Designing a minibinder against GldH

The target is the gliding motility lipoprotein GldH from Portibacter, or possibly one domain of it.

Target sequence: MRKWIGFSLLVFLIACNNDVYYKQSYAIPSSGWEYDTPATFEFNVDDLETYFDLILDVDHSIDYVYENTYVKIHTTFPSGEKITDQVSLQLADDLDQWEGKCSGTNCTVSILLQNRVFFKEAGKHIIEIEQFNRVEPLMGINSLELKIVNAEK

Starting binder: MKKKELKAELRAFAEEHGLEMEEDESLITLRGPSRAVSVGIMSRRGEVLQVDLWSHAPGEEETVYLDGSPEAEEVLEELARLFAEEAR

A model of the two together, with the target as the first chain:
């Protein structure tokens, strides 16, 4: 009985979602995800003083065949500088259980790309996410949603 | 082979060769003095299906693709080759 005092604290559900700075979805064609059709996100930054989390929501089929998906994430800054990162998006655990929330034939997993970061430049940023899995088209990824949320603690 | 088994082999390799190891679920980076090799693991049901090795050193990059559910020995042979180039 006394063991559930940590429950009622509501502290758990960290309501970090009420300060969404940017959110955009990109749908992947049902014919599959091709190398030359990266998911593209554009957003303007006018706040260089707030910590943000960058979160990628991946909606995928329960029939997706791998535990993870490799992507290259290309970021173009307002200055024109461009960086590229390789990222493994983890969709299932080692027991082949989906990490995300599943409903029907789809699961959605939220992946933290960046934790508590400042934007260094004001202006338009472009993020392009391309699949990098040595299979084309990649089947079973339905959409990506990029979210930028206030990470103040 | 199991992804966990491969990761244990990679850790043993890193210890044997004095490499720093940064471990994520399916992306492991081994770092020597001037070369870093990222080991990308594609798996299903905890079984390794593919291993990609992305090697970075000043002025050079090399990628090695291992298909056909590679065994740890094959992965470690390629790692040994890549890090041996660092000694040169």
């Amino acid at each position: 009985m006394r063991k559930w005092i940590g429950f009622s604290l509501l502290v758990f559900l960290i309501a970090c979602n009420n300060d969404v700075y940017y959110k955009q979805s990109y749908a992947i064609p049902s014919s599959g995800w091709e190398y030359d059709t990266p998911a593209t996100f554009e957003f303007n930054v006018d706040d260089l003083e707030t910590y943000f989390d960058l979160i990628l929501d991946v909606d995928h089929s329960i029939d997706y065949v791998y535990e993870n998906t490799y992507v290259k994430i290309h970021t173009t800054f307002p200055s024109g500088e461009k960086i590229t990162d390789q990222v493994s998006l983890q969709l299932a655990d080692d027991l082949d259980q989906w990490e995300g929330k599943c409903s029907g034939t789809n699961c959605t997993v939220s992946i933290l790309l960046q934790n508590r970061v400042f934007f260094k430049e004001a202006g338009k940023h472009i993020i392009e996410i391309e699949q990098f899995n040595r299979v084309e088209p990649l089947m079973g990824i339905n959409s990506l949603e990029l979210k930028i949320v206030n990470a103040e603690k | 082979m199991k992804k966990k088994e491969l990761k244990a082999e990679l850790r043993a390799f890193a210890e044997e060769h004095g490499l720093e190891m940064e471990e994520d679920e399916s992306l492991i980076t081994l770092r020597g003095p001037s070369r870093a090799v990222s080991v990308g693991i594609m798996s299903r049901r905890g079984e390794v299906l593919q291993v990609d090795l992305w090697s970075h050193a000043p002025g050079e990059e090399e990628t090695v693709y291992l298909d056909g559910s590679p065994e740890a020995e094959e992965v470690l042979e390629e790692l040994a080759r890549l890090f041996a180039e660092e000694a040169r």

All structures and binding outcomes here are computed predictions, not measurements.

The binder's loop residue Ser26 hydrogen bonds to target Tyr70 and Gln90. Could changing Ser26 to Met weaken the interaction? Unlikely; predicted binding stays similar. Met26 rests against target Val87 and Leu113 and makes a backbone hydrogen bond with Ser88, apparently an even trade. The starting binder remains the best design so far.

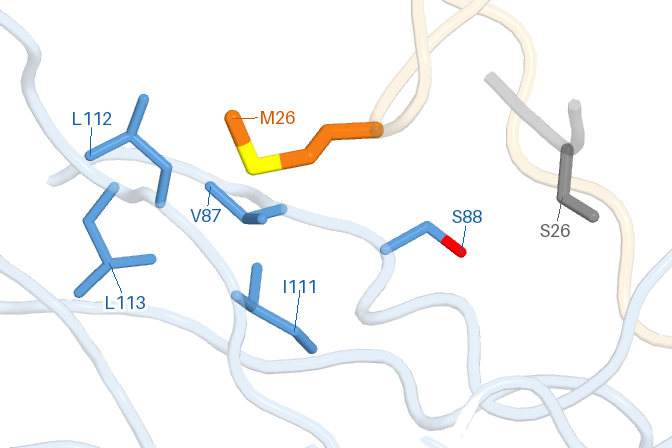
Ser26 to Met near target Val87, Ser88 and Leu113, with the old binder overlaid on the new pose, the old side chain gray, the new one orange and target residues blue. Dashes in these pictures mark polar contacts in a single prediction; the discussion ignores those that don't recur across predictions.

Binder Arg44 grazes target Val65 and Glu67, while binder Tyr65 lies against target Arg134. After Arg44 to Met and Tyr65 to Asp, how well does this candidate bind? Probably about as well as before, so neither stays. Met44 meets target Val65, and Asp65 touches Arg134 without forming a salt bridge.

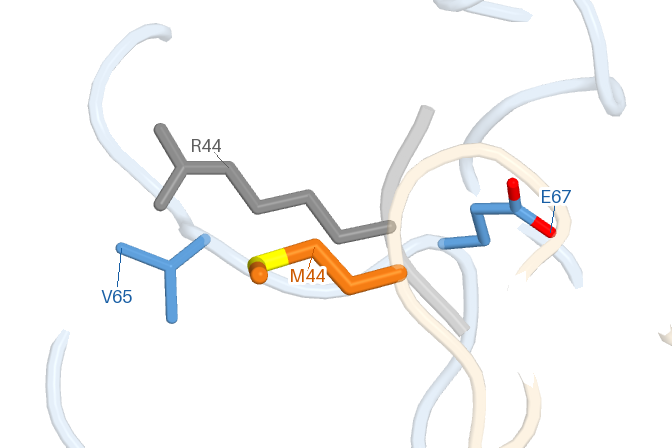
Arg44 to Met beside target Val65 and Glu67.

Binder Ser43, on the third strand, bonds to target Glu67 through both backbone and side chain. Does Ser43 to Ile, with Tyr65 to Ala beside target Arg134, make the binder stick better? No, predicted binding stays roughly level, and both are dropped. Ile43 keeps the backbone bond and Ala65 still reaches Arg134, suggesting that neither the hydroxyl nor the ring is essential.

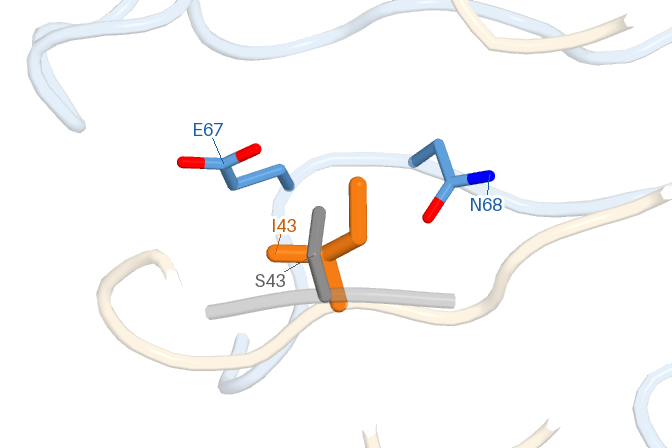
Ser43 to Ile beside target Glu67 and Asn68.

Binder Lys4, in the first helix, brushes target Asp94. Does Lys4 to Ile hurt binding when paired with Ser26 to Thr, beside target Tyr70 and Gln90? No, the prediction is essentially unchanged, and the pair is set aside. Ile4 leans on Asp94, while Thr26 moves to target Val87 and Ser88. Binder Lys7 gains a salt bridge to Asp94 as Arg45 loses one to target Asp96, perhaps balancing out.

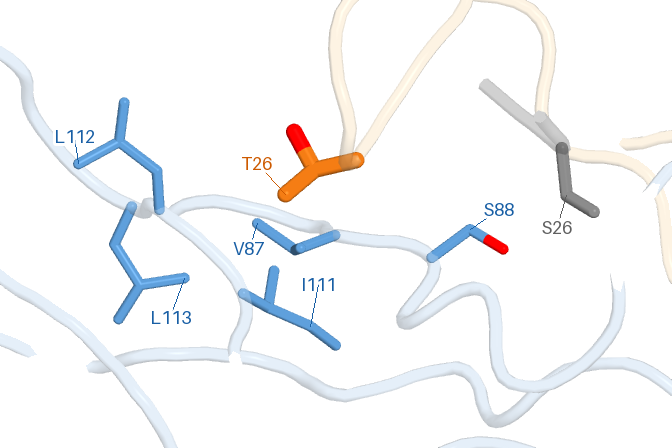
Ser26 to Thr near target Val87 and Ser88, with the old binder overlaid on the new pose.

On the binder's fourth strand, Leu49 sits against target Tyr66. Could Leu49 to Asn weaken the interaction? Unlikely; modelled binding is similar, and leucine stays. Asn49 touches the same ring, so this contact may not need a hydrophobic side chain.

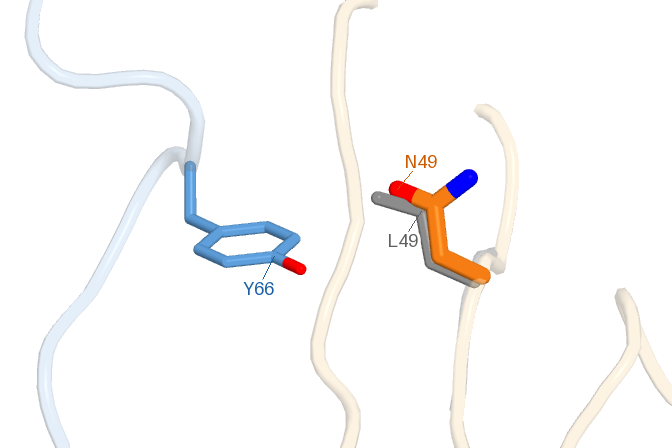
Leu49 to Asn against target Tyr66.

Binder Leu27 only skims target Gln86 and Ser88, as Lys4 does Asp94. After Lys4 to Asn and Leu27 to Ser, how does the candidate fare? It probably binds about as well, and is not kept. Asn4 remains marginal and Ser27 has no lasting contact; there was presumably little to lose.

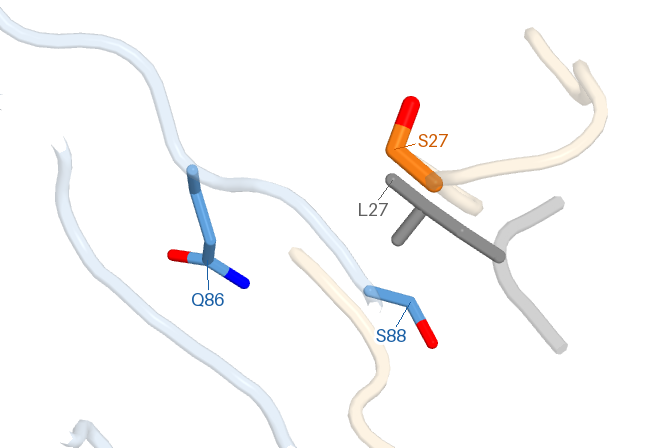
Leu27 to Ser near target Gln86 and Ser88.

Binder Met42, on the third strand, lies against target Tyr66 and Tyr70. Does Met42 to Leu make the binder stick better? Yes, predicted binding improves, making this the best design so far. Leu42 contacts Tyr66 and Asn68, and binder Ser43 and Gln50 gain hydrogen bonds to target Asn68 and Asn133, respectively. Branched, less flexible leucine may fit this aromatic patch more snugly and steady the strand.

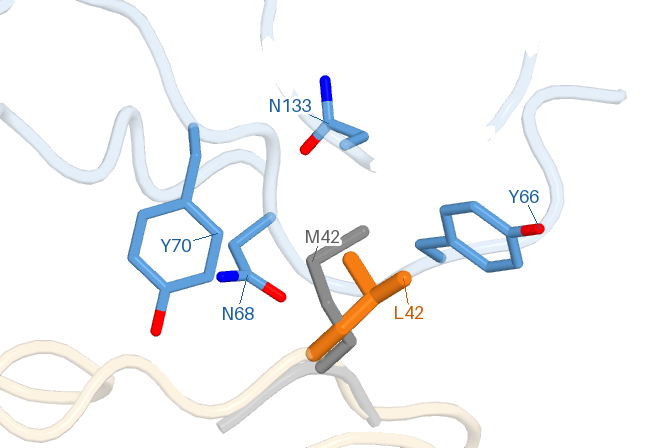
Met42 to Leu among target Tyr66, Asn68, Tyr70 and Asn133.

The binder's loop residue Glu25 touches target Gln90 and sits near the like charge of Asp94. Does Glu25 to Lys hurt binding? No, predicted binding is essentially unchanged, and glutamate stays. Lys25 settles on target Val87, but binder Ser26 loses its bonds to Tyr70 and Gln90, possibly cancelling any relief from repulsion.

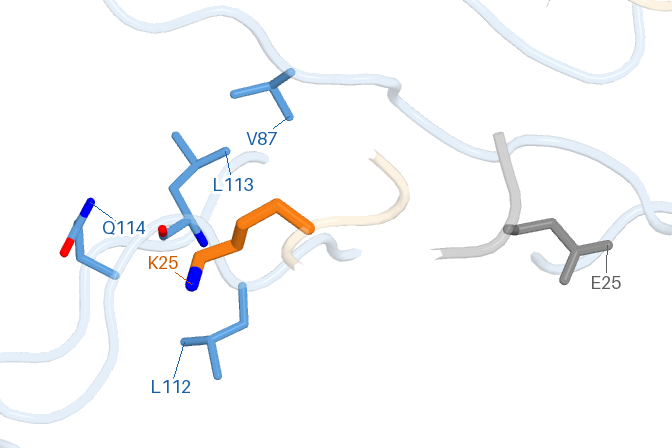
Glu25 to Lys near target Val87 and Leu113, with the old binder overlaid on the new pose.

In another binder loop, Arg45 forms a salt bridge with target Asp96 and a backbone hydrogen bond to Glu67. Could Arg45 to Ser weaken the interaction? Unlikely; it is predicted to strengthen it, and is carried forward. Ser45 keeps the Glu67 bond and engages Asp96 through both backbone and hydroxyl. A short polar side chain may hold this acidic loop at less cost than ordering a long arginine.

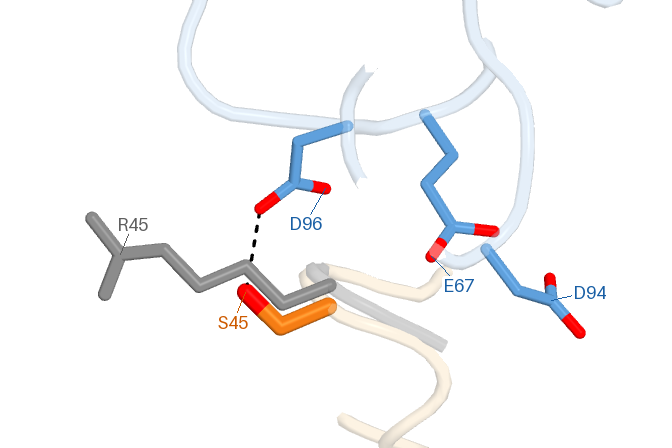
Arg45 to Ser beside target Glu67, Asp94 and Asp96.

Binder Leu27 now touches target Tyr70, Ser43 bonds to Glu67 and Asn68, and Tyr65 meets Arg134. After Leu27 to Met, Ser43 to Met and Tyr65 to Phe, how well does the candidate bind? Probably less well, so all are dropped. Met43 keeps the backbone bonds and Phe65 adds target Phe132, but Met27 hardly reaches the target, and binder Glu25 and Ser26 release Gln90. Those losses may matter, though no single substitution can be blamed.

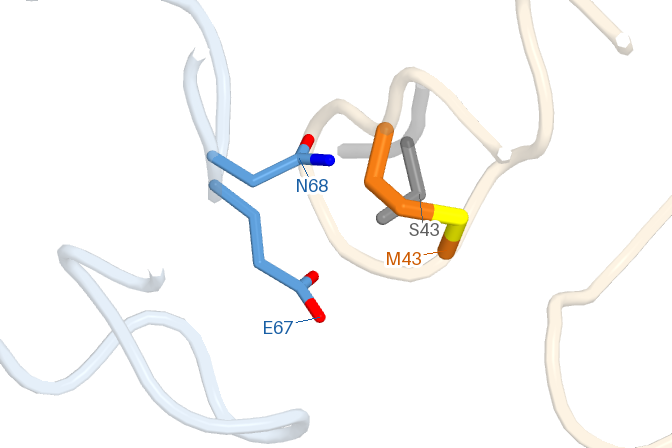
Ser43 to Met beside target Glu67 and Asn68.

Binder Val64, on the fifth strand, has no stable target contact, while Ser43 still holds target Glu67 and Asn68. Do Ser43 to Ala and Val64 to Phe make the binder stick better? Yes, predicted binding improves, and both are kept. Ala43 preserves the backbone bonds, and Phe64 makes no steady contact. Binder Asp24 gains a bond to target Ser88, and Leu27 and Ser38 reach Gln86, while some contacts with Tyr70 and Asp94 lapse. Subtle reseating may explain the gain, but the credit cannot be divided.

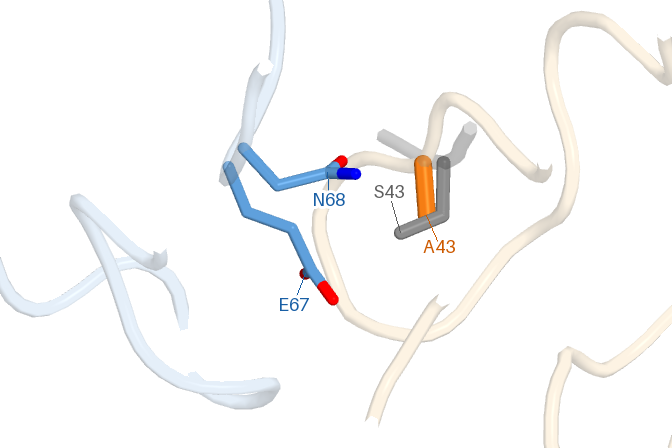
Ser43 to Ala beside target Glu67 and Asn68.

The binder's loop residue Asp24 now bonds to the backbone of target Ser88, and Lys4 has no steady contact. Do Lys4 to Arg and Asp24 to Gln hurt binding? No, they are predicted to help, and both carry forward. Arg4 stays clear of the target, while Gln24 bonds to the backbones of Gln86 and Ser88 and rests on Val87. Its longer amide, both donor and acceptor, plausibly suits this strand, though it is not tested alone.

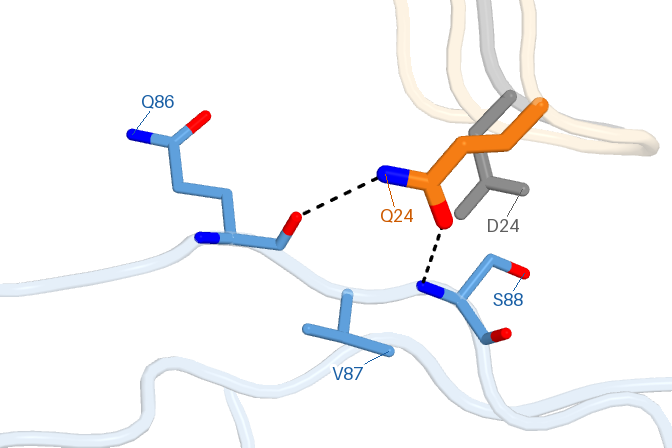
Asp24 to Gln along target Gln86, Val87 and Ser88.

Binder Leu42 now nestles among target Tyr66, Asn68, Tyr70 and Asn133, while binder His56 grazes Gln86. Could Leu42 to His with His56 to Gln weaken the interaction? Yes, predicted binding is far worse, and both are discarded. No reliable bound arrangement emerges, so there are no new contacts to read. A polar ring may fit poorly in leucine's place, but Gln56 could contribute too.

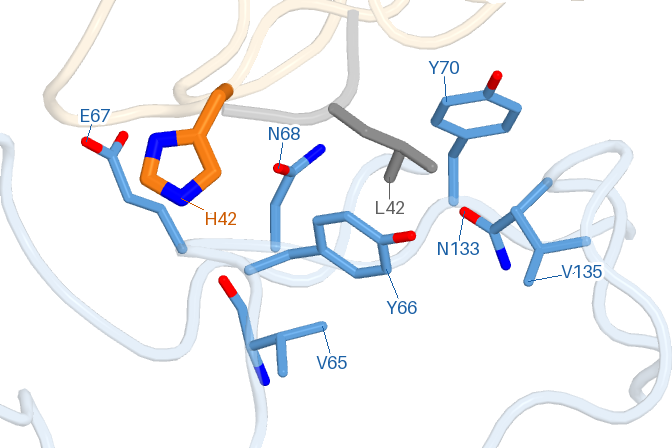
Leu42 to His near target Tyr66, Asn68, Tyr70 and Asn133, with the variant overlaid on the earlier pose.

Binder Leu27 touches target Gln86 and Val87, Leu42 occupies the tyrosine patch, and Ala43 pairs with the Glu67 backbone. After Leu27 to Met, Leu42 to Ala and Ala43 to Arg, how does the candidate bind? Probably less well, and none is kept. Met27 adds target Tyr70, and Arg43 forms salt bridges with Glu67, Asp94 and Asp96. However, Ala42 loses contact, the binder shifts, and backbone bonds to Glu67 and Asn68 disappear. The new charge pairs seemingly cannot replace that close fit.

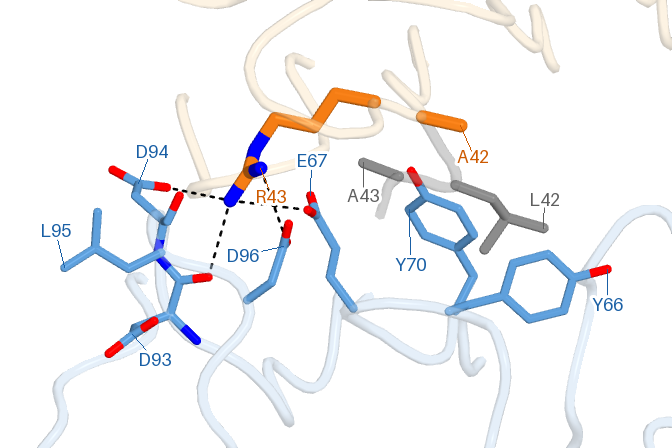
Ala43 to Arg and Leu42 to Ala near target Tyr66, Glu67, Tyr70, Asp94 and Asp96.

Binder Trp54, on the fourth strand, contacts target Tyr70, Gln86 and Phe132; binder Tyr65 and Ala80 currently have no steady target contact. Do Trp54 to Phe, Tyr65 to Val and Ala80 to Lys make the binder stick better? Yes, predicted binding improves, and all are kept. Phe54 meets Tyr70, Phe132 and Arg134, binder Val65 and Thr63 also reach Arg134, and Lys80 stays off the interface. Smaller side chains may let the sheet settle around Arg134, although no substitution is isolated.

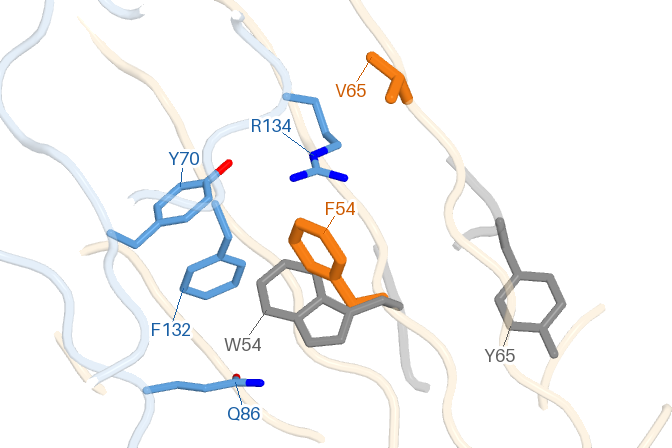
Trp54 to Phe and Tyr65 to Val near target Tyr70, Gln86, Phe132 and Arg134.

That candidate is the best overall, with a confidently modelled interface and far better predicted binding than the start.

Final binder: MKKRELKAELRAFAEEHGLEMEEQESLITLRGPSRAVSVGILARSGEVLQVDLFSHAPGEEETFVLDGSPEAEEVLEELKRLFAEEAR

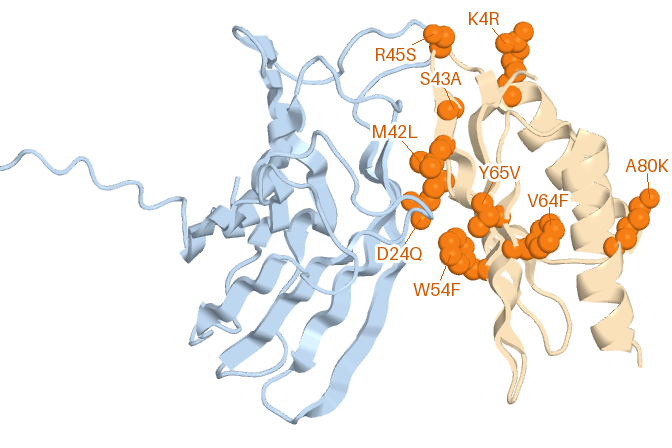
The final complex, with the target pale blue, the binder pale orange and side chains differing from the start as orange spheres.

For this target, the predictions favor backbone hydrogen bonds from binder positions 41 to 46 to target Glu67 and Asn68, with leucine at 42 against Tyr66 and Tyr70 and serine at 45 beside Asp96. These two residues have the clearest support, since each helps alone. With less certainty, they favor alanine at 43, glutamine at 24 along target Gln86 to Ser88, phenylalanine at 54 against Tyr70 and Phe132, and a compact valine at 65 beside Arg134. Binder positions 25, 26 and 49 appear more tolerant.

The predictions argue against combinations that put a tiny or polar residue at 42, and against pursuing salt bridges with the target's acidic loops at the expense of close packing and backbone pairing.